Side-chain edits in a minibinder directed at NADH pyrophosphatase

Target, NADH pyrophosphatase: MSESERDAAWEVLESVTEYETGWYTGGYDLVEQPDGSTKRYYWADLAPAAVVVASTGEEVLFVEQYRPAIGQTHLELPAGIVEAGESFSEAGARELREETGFGADCVSLLQRMWVATGAMRHERGIVFAEGLSPVEQELDDNEFLLVKPIPVEEALARARTEPTNDATLEGLLLAREEGLL

Starting binder, 69 residues: MSIREEIEEFLREMKEAPKKPESDTEFFRAFIEAQNALNEFKHSGGNDDELLARFLSAAKRFREAYARR

A model of the two together, with the target as the first chain:
């Protein structure tokens, strides 16, 4: 198989949605592989999400919330779905405000990435928020969380010792790499 | 001041709060503590005396930090 054949997009013969919820869908693409055979490549299609590293200068804002899908309480960075027409920075600013009650003077994109690419169509944007000030919090009826400010020098250690998600570690490490923490 | 009035005053103060310097950790923590306690109090159905006391204490600290400007 030539190098150009390995780089060529594989033909999608059919896309089938098998499962829908209010916020993601699952199904498969029937794909023609390079040898001419076909296979169902299953996926879950989730709206993009923004994950926010928000700093007061001395502390990073986390949220503590129970995650029913995992069955335990996690310490995570604030995050939420990017709505139609929003950039990652706009979604991050909105989610930060809604979940933590802080507005930010500046929200900038650190990194875009794809999540669990063997099975998911889900893009994540890590954003950094600064210049924080109180605003009205707007939790959804189904959001039961506490805002947890953690000193910058302790943030990564806490994230590495408590139950958390990959986005939280990614966000903290990216922000530190950029010299923002 | 009634419980309702305390909640309304907290909400007003947070909306009017000016930007604080990054080093004002007590301002940010007092706000966060009051906000968390208020949410927990609401989630308890509005009758948990310990959560109410936590909210009132934190709201007072936030008001004091706010007023020192």
């Amino acid at each position: 198989m030539s190098e150009s054949e390995r780089d060529a997009a594989w033909e999608v013969l059919e896309s089938v949605t098998e499962y829908e919820t209010g916020w993601y869908t699952g199904g498969y693409d029937l794909v023609e592989q390079p040898d001419g055979s076909t296979k169902r490549y299953y996926w879950a299609d989730l709206a993009p999400a923004a994950v926010v590293v928000a700093s007061t200068g001395e502390e990073v804002l986390f949220v503590e919330q129970y995650r029913p899908a995992i069955g335990q309480t996690h310490l995570e960075l604030p995050a939420g779905i990017v709505e139609a027409g929003e950039s990652f920075s706009e979604a991050g600013a909105r989610e930060l405000r809604e979940e933590t009650g802080f507005g930010a003077d500046c929200v900038s994109l650190l990194q875009r990435m794809w999540v669990a690419t063997g099975a998911m169509r889900h893009e994540r944007g890590i954003v950094f928020a600064e210049g924080l000030s109180p605003v009205e919090q707007e939790l959804d009826d189904n959001e039961f969380l506490l805002v947890k400010p953690i000193p910058v020098e302790e943030a990564l250690a806490r994230a590495r010792t408590e139950p958390t998600n990959d986005a939280t570690l990614e966000g903290l490490l990216l922000a530190r790499e950029e010299g923002l923490l | 001041m009634s419980i309702r009035e305390e909640i309304e005053e907290f909400l007003r103060e947070m909306k009017e709060a000016p930007k604080k310097p990054e080093s004002d950790t007590e301002f940010f923590r007092a706000f966060i503590e009051a906000q968390n306690a208020l949410n927990e109090f609401k989630h308890s159905g509005g009758n948990d005396d310990e959560l109410l006391a936590r909210f009132l204490s934190a709201a007072k600290r936030f008001r004091e930090a706010y007023a020192r400007r």

The site on the target combines nonpolar strand residues (Phe102, Pro134, Leu146, Val147, Pro149), exposed backbone and an acidic rim (Glu58, Glu59, Glu136). The starting binder meets it mainly through helix 2, with further contacts from helix 1. All structures and outcomes here are computed predictions, untested by experiment.

(1) S23N+E40L is likely an improvement on the starting binder. Leu40 in helix 2 rests against target Leu146 as Glu40 did, and plausibly suits that nonpolar neighbour better than a carboxylate. Loop residue 23 merely shifts from grazing target Glu58 to grazing Thr56. The contributions cannot be separated, and both edits are carried forward.

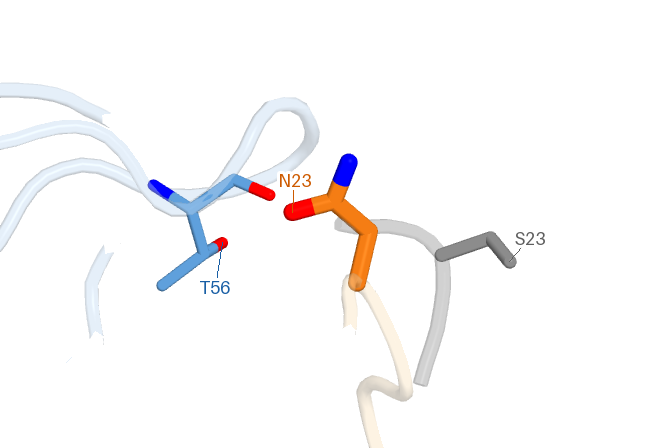
S23N near target Thr56, with the old binder laid onto the new pose, the old side chain gray, the new one orange and target residues blue. Throughout, dashed lines are the polar contacts of just the one model drawn; the text follows the consensus of the predictions, so the two can differ.

(2) With M14R+E22K+N39L in place, the target is predicted to be engaged less well than by the running best. Met14 in helix 1 lies against target Val135 and Glu136, whereas arginine only brushes that stretch. In helix 2, leucine cannot reproduce the hydrogen bond from Asn39 to target Gln137. Either loss could matter, while loop residue 22 has no steady contact in either form. The edits are dropped.

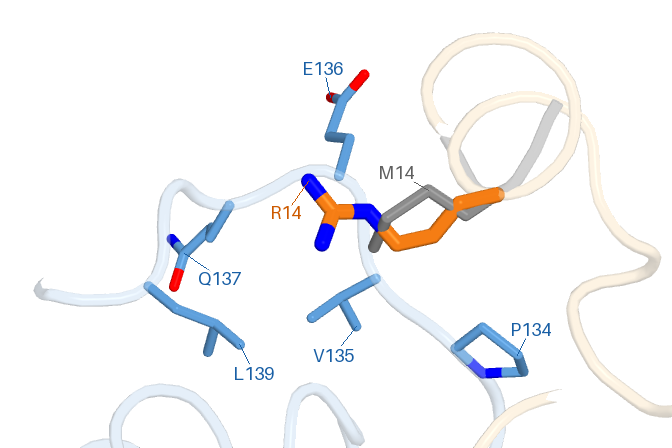
M14R beside target Pro134, Val135, Glu136, Gln137 and Leu139.

(3) Per the model, P18L+E22K probably boosts affinity for the target. Pro18 in helix 1 has no lasting contact, but Leu18 reaches target Pro134, Val135 and Glu136. The pose shifts: binder Phe28 gains target Ser133 and Pro134, and His43 hydrogen-bonds to the target Glu143 backbone, while binder Met14 and Lys15 lose their contacts. Lys22 stays off the interface, so the added nonpolar packing of Leu18 is the likelier explanation, though it is not tested alone. Both edits are kept.

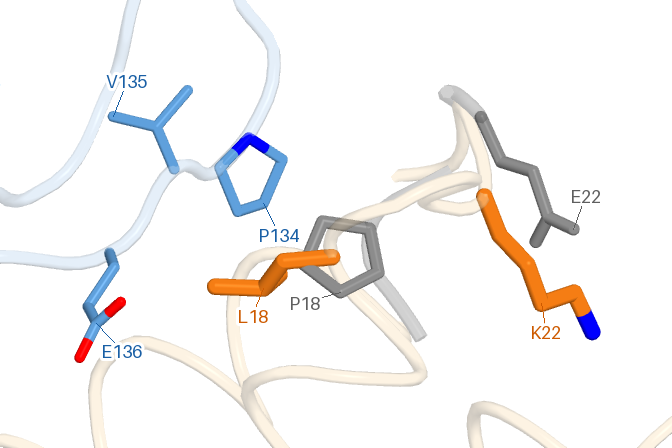
P18L+E22K with target Pro134, Val135 and Glu136, the old binder laid onto the new pose.

(4) With F27R+F28A+N36I, predicted binding goes down sharply, and no reliable complex emerges. In the running best, helix 2 residues Phe27 and Phe28 cover target Pro134, Phe28 also reaches target Thr56, Phe102 and Ser133, and Asn36 hydrogen-bonds to the target Val147 backbone. Removing both rings and the amide together presumably strips away too much. None is kept.

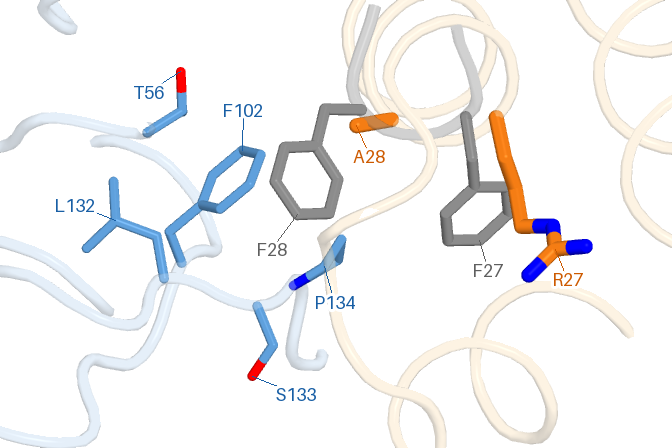
F28A and F27R laid onto the earlier pose, near target Thr56, Phe102 and Pro134.

(5) F31I+K42F is likely a major setback and is discarded. In helix 2, Phe31 spans target Gly101, Phe102 and Pro134, but the shorter, branched isoleucine retains only Pro134. Binder Gln35 also loses its hydrogen bond to the target Thr100 backbone. Lys42 only skims target Leu139 and Phe42 finds no steady partner, which points tentatively to the loss of the ring at 31.

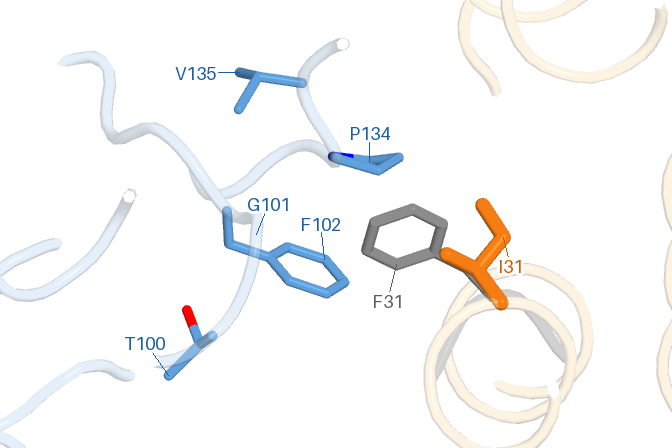
F31I with target Thr100, Gly101, Phe102 and Pro134.

(6) With I32F+N36F+H43L in place, modelled engagement of the target is far worse, and the binder has no dependable placement. Ile32 in helix 2 normally fits among target Phe102, Val147 and Pro149, where a ring may be too bulky. The other edits remove the side chains that hydrogen-bond to the target backbone at Val147 and Glu143. The running best stands.

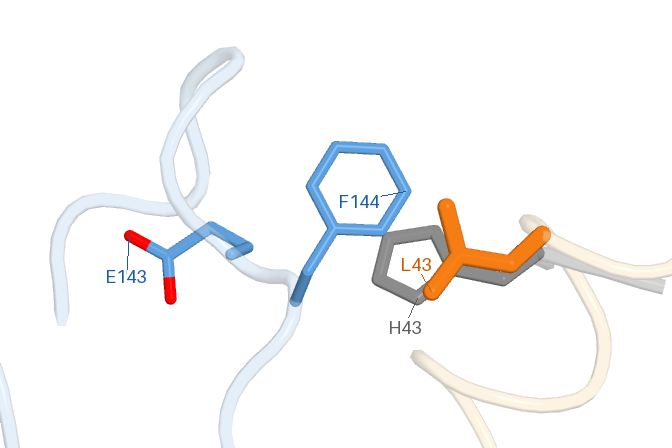
H43L laid onto the earlier pose, beside target Glu143 and Phe144.

(7) Per the model, Q35E+K42A probably leaves affinity about the same. Glutamate lacks the amide donor of Gln35, and the hydrogen bond to the target Thr100 backbone gives way to glancing contacts. Binder Asn39 gains a bond to the target Leu145 backbone, which may compensate. Ala42 gives up only a marginal touch on target Leu139. Neither edit is adopted.

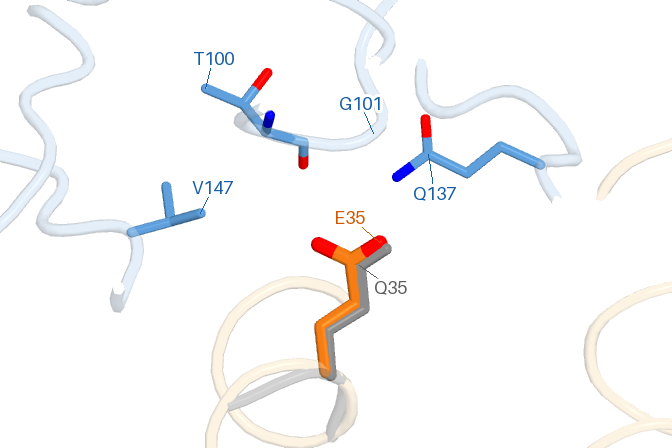
Q35E among target Thr100, Gly101, Gln137 and Val147.

(8) With T25S+L38F+H43R, all in helix 2, predicted binding goes up. Ser25 preserves the hydroxyl and its hydrogen bond to target Glu58, and Phe38, like Leu38, has no steady target contact. Arg43 still lies against target Phe144 but loses the histidine's contacts with Glu143, while binder Asn39 regains its bond to target Gln137. A positive charge may suit this acidic surface, but the contacts do not clearly explain the gain. All three edits are carried forward.

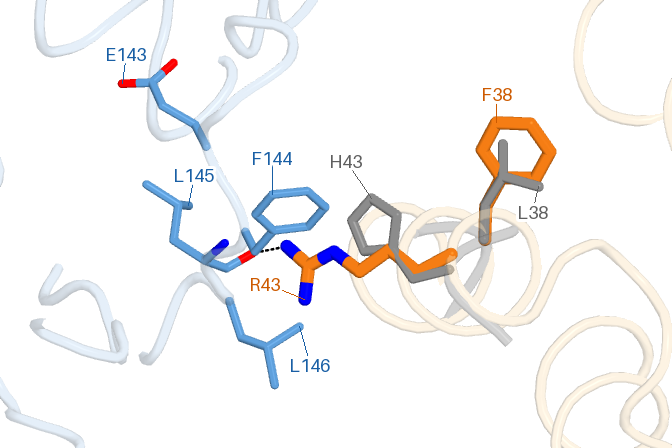
H43R and L38F with target Glu143, Phe144, Leu145 and Leu146.

(9) N23L+Q35Y is likely a severe setback, yielding no trustworthy pose. Loop residue Asn23 only grazes target Leu132, whereas Gln35 bonds to the target Thr100 backbone and lies against Gln137. Since the design with similarly sized Glu35 holds up, the bulk of tyrosine is a more plausible cause than the lost bond alone. Both edits are dropped.

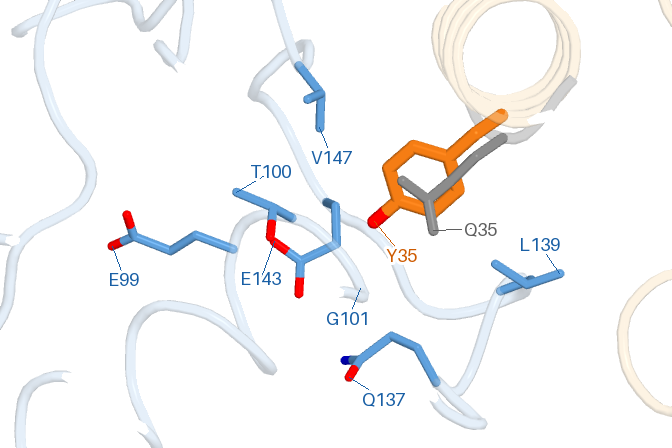
Q35Y near target Thr100, Gly101, Gln137 and Val147.

(10) With P21I+F62T in place, the target is expected to be engaged far less well than by the running best. Loop residue Pro21 rests on target Pro134, and isoleucine loses this contact. The pose shifts, taking binder Leu18 off target Val135 and Glu136 and binder Phe27 off Pro134. Position 62 in helix 3 has no steady target contact, although threonine there might weaken the binder's fold. Neither edit is retained.

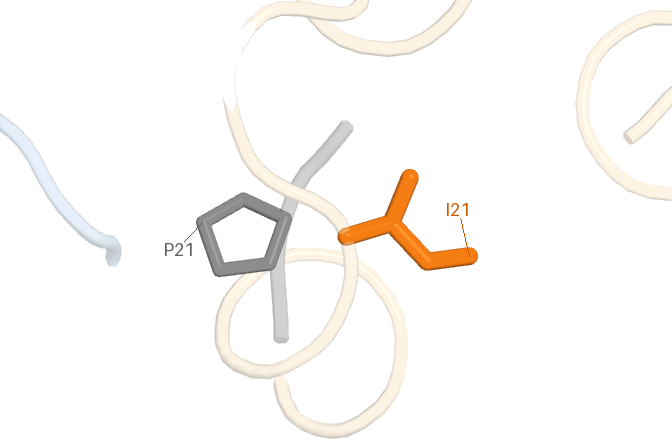
P21I with the old binder laid onto the new pose, and no target residue close enough to be drawn.

(11) Per the model, P21I+F28I probably lowers affinity greatly, and the complex cannot be placed with confidence. The edits replace Pro21 and Phe28, which both bear on target Pro134, and Phe28 also covers target Thr56, Phe102 and Leu132. Isoleucine probably supplies neither the loop rigidity of the first nor the breadth of the second. The running best is unchanged.

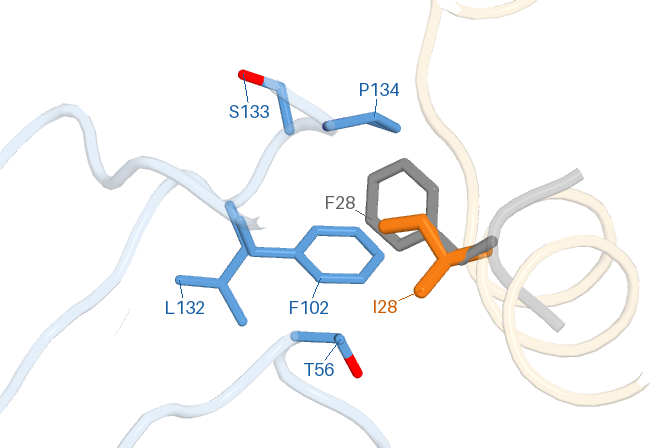
F28I with target Thr56, Phe102, Leu132 and Pro134.

(12) With P21I+G46F, predicted binding falls steeply, again without a settled pose, and the edits are dropped. Loop residue Gly46 has no steady target contact, though phenylalanine could strain a turn there. Large losses with three different partner edits suggest that Pro21 matters, perhaps by shaping its loop against target Pro134.

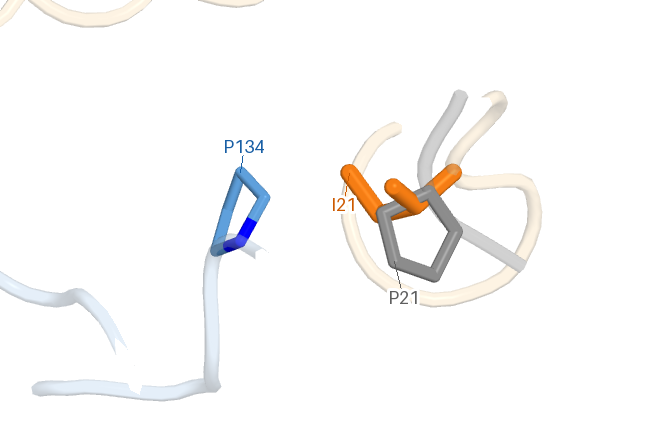
P21I beside target Pro134.

(13) F28L+F31Y is likely a setback and is not kept. Tyr31 preserves the ring's packing and adds hydrogen bonds to the target backbone at Gly101 and Val135. Leu28, however, holds target Phe102 and Pro134 without reaching Thr56 or Leu132. Binder Phe27 leaves Pro134, and the salt bridge from binder Arg29 to target Glu59 breaks. The new bonds apparently do not offset these losses.

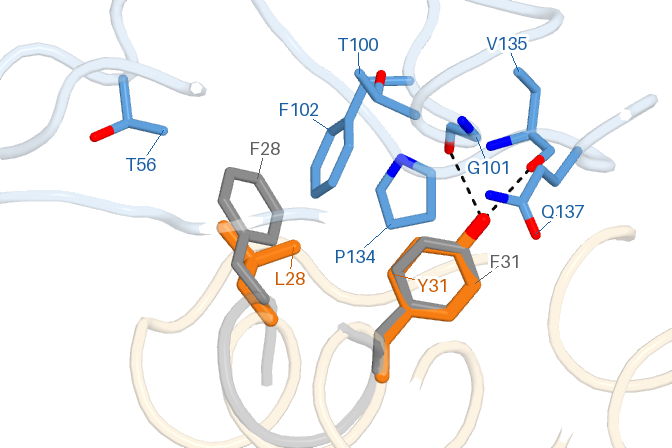
F31Y and F28L with target Thr56, Gly101, Phe102, Pro134 and Val135.

(14) With F28I+F31Y in place, computed engagement is far worse than for the running best, which stands. Ile28 likewise misses target Thr56 and Leu132, and Tyr31 keeps its packing but bonds only to the target Gly101 backbone. Binder Ser25 and Arg29 lose their links to target Glu58 and Glu59. This design differs from the previous one only at 28, so beside Tyr31 the β-branched isoleucine seems to fit less well than leucine.

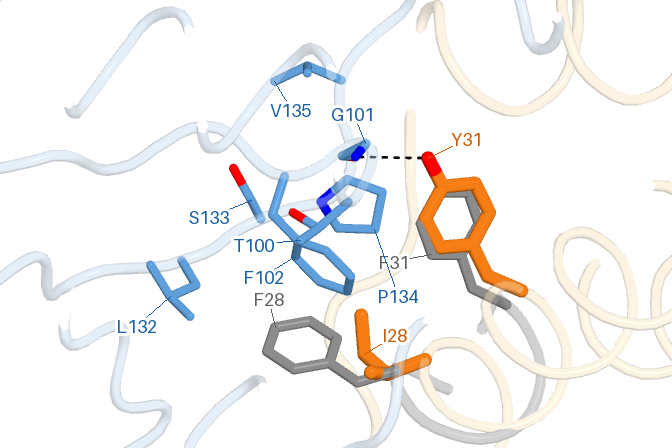
F31Y and F28I with target Gly101, Phe102, Leu132 and Pro134.

(15) Per the model, S25Y+F28I probably lowers affinity. Tyr25 only skims target Glu58 and Glu59, its hydroxyl presumably too far out to replace the serine's hydrogen bond. Ile28 again covers only target Phe102 and Pro134, and binder Phe27 loses Pro134. The contacts do not show why this loss is milder than with the other Ile28 designs. Both edits are dropped.

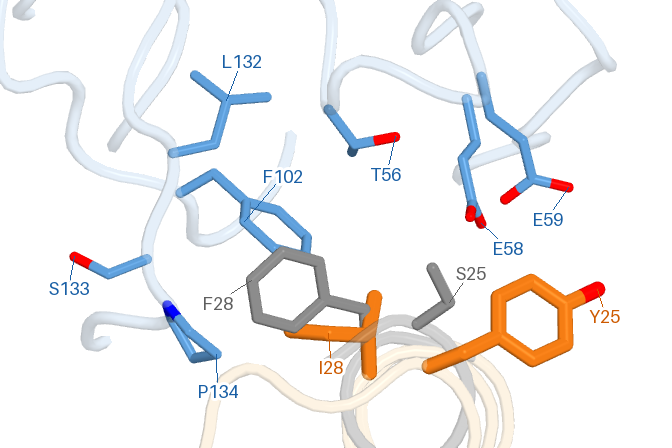
F28I and S25Y near target Thr56, Glu58, Glu59, Phe102 and Pro134.

(16) With N36L+N39R, predicted binding goes down markedly. Leu36 still meets target Leu146 but cannot hydrogen-bond to the Val147 backbone. The long Arg39 brushes the target loop from Gln137 to Glu143 without keeping the asparagine's bond to Gln137, and binder Leu40 comes off target Leu146. Short amides appear to suit this part of helix 2, and both asparagines stay.

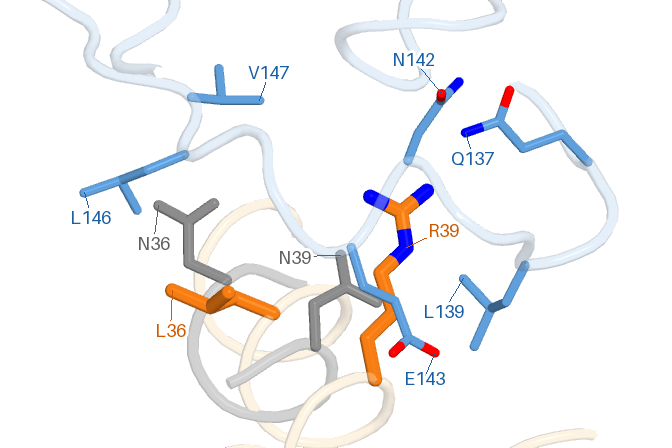
N39R and N36L with target Gln137, Glu143, Leu146 and Val147.

(17) P21A+Q35H is likely a large setback, with no credible pose, and is discarded. Alanine lacks the ring that Pro21 presents to target Pro134. Histidine is stiffer than Gln35 and may not fit against target Thr100 and Gln137. Either edit could be responsible.

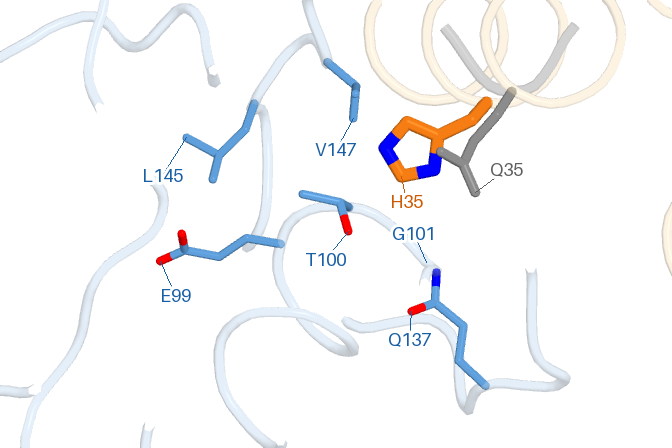
Q35H near target Thr100, Gly101, Gln137 and Val147.

(18) With M14R+F28I+Q35T in place, the target is predicted to be engaged much less well. Position 14 has no steady contact in either form. Ile28 retains target Thr56 and Phe102 but loses Leu132 and Pro134, and Thr35 seems too short to reach target Thr100 or Gln137. Binder Phe31 and Asn39 also let go of target Gly101 and Gln137, respectively. The edits are not kept.

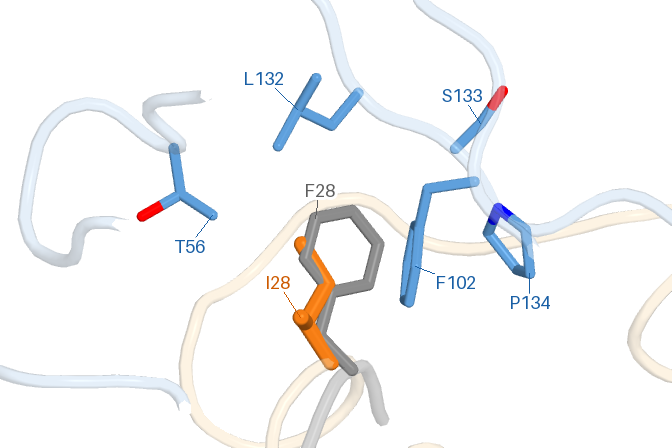
F28I among target Thr56, Phe102, Leu132 and Pro134.

The overall best is design 8, which carries P18L+E22K+S23N+T25S+L38F+E40L+H43R. It is predicted to bind far better than the starting binder, through a confidently modelled interface.

Final binder: MSIREEIEEFLREMKEALKKPKNDSEFFRAFIEAQNAFNLFKRSGGNDDELLARFLSAAKRFREAYARR

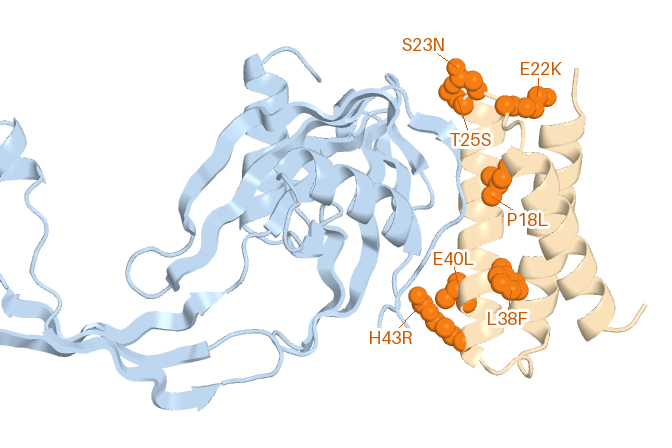
The whole final complex, with the target pale blue, the binder pale orange and side chains that differ from the start as orange spheres.

Because the edits come in groups, preferences at single positions are inferences. The predictions favor a nonpolar centre: binder Phe27, Phe28 and Phe31 over target Pro134 and, for the latter two, Phe102, with Ile32 against target Phe102, Val147 and Pro149. Binder Leu18 and Pro21 extend the cover of Pro134, and Leu40 meets target Leu146.

Around this centre, they favor unbulky polar side chains: binder Gln35 and Asn36 for the target backbone at Thr100 and Val147, Asn39 for target Gln137, and a small hydroxyl at 25 for target Glu58. Binder Arg29 pairs with target Glu59, and Arg43 lies against target Phe144. The changes to avoid, on these predictions, are replacing Pro21, removing the rings at 28 or 31, putting a ring at 32 or a ring or short side chain at 35, and exchanging Asn36 or Asn39 for nonpolar or much longer residues.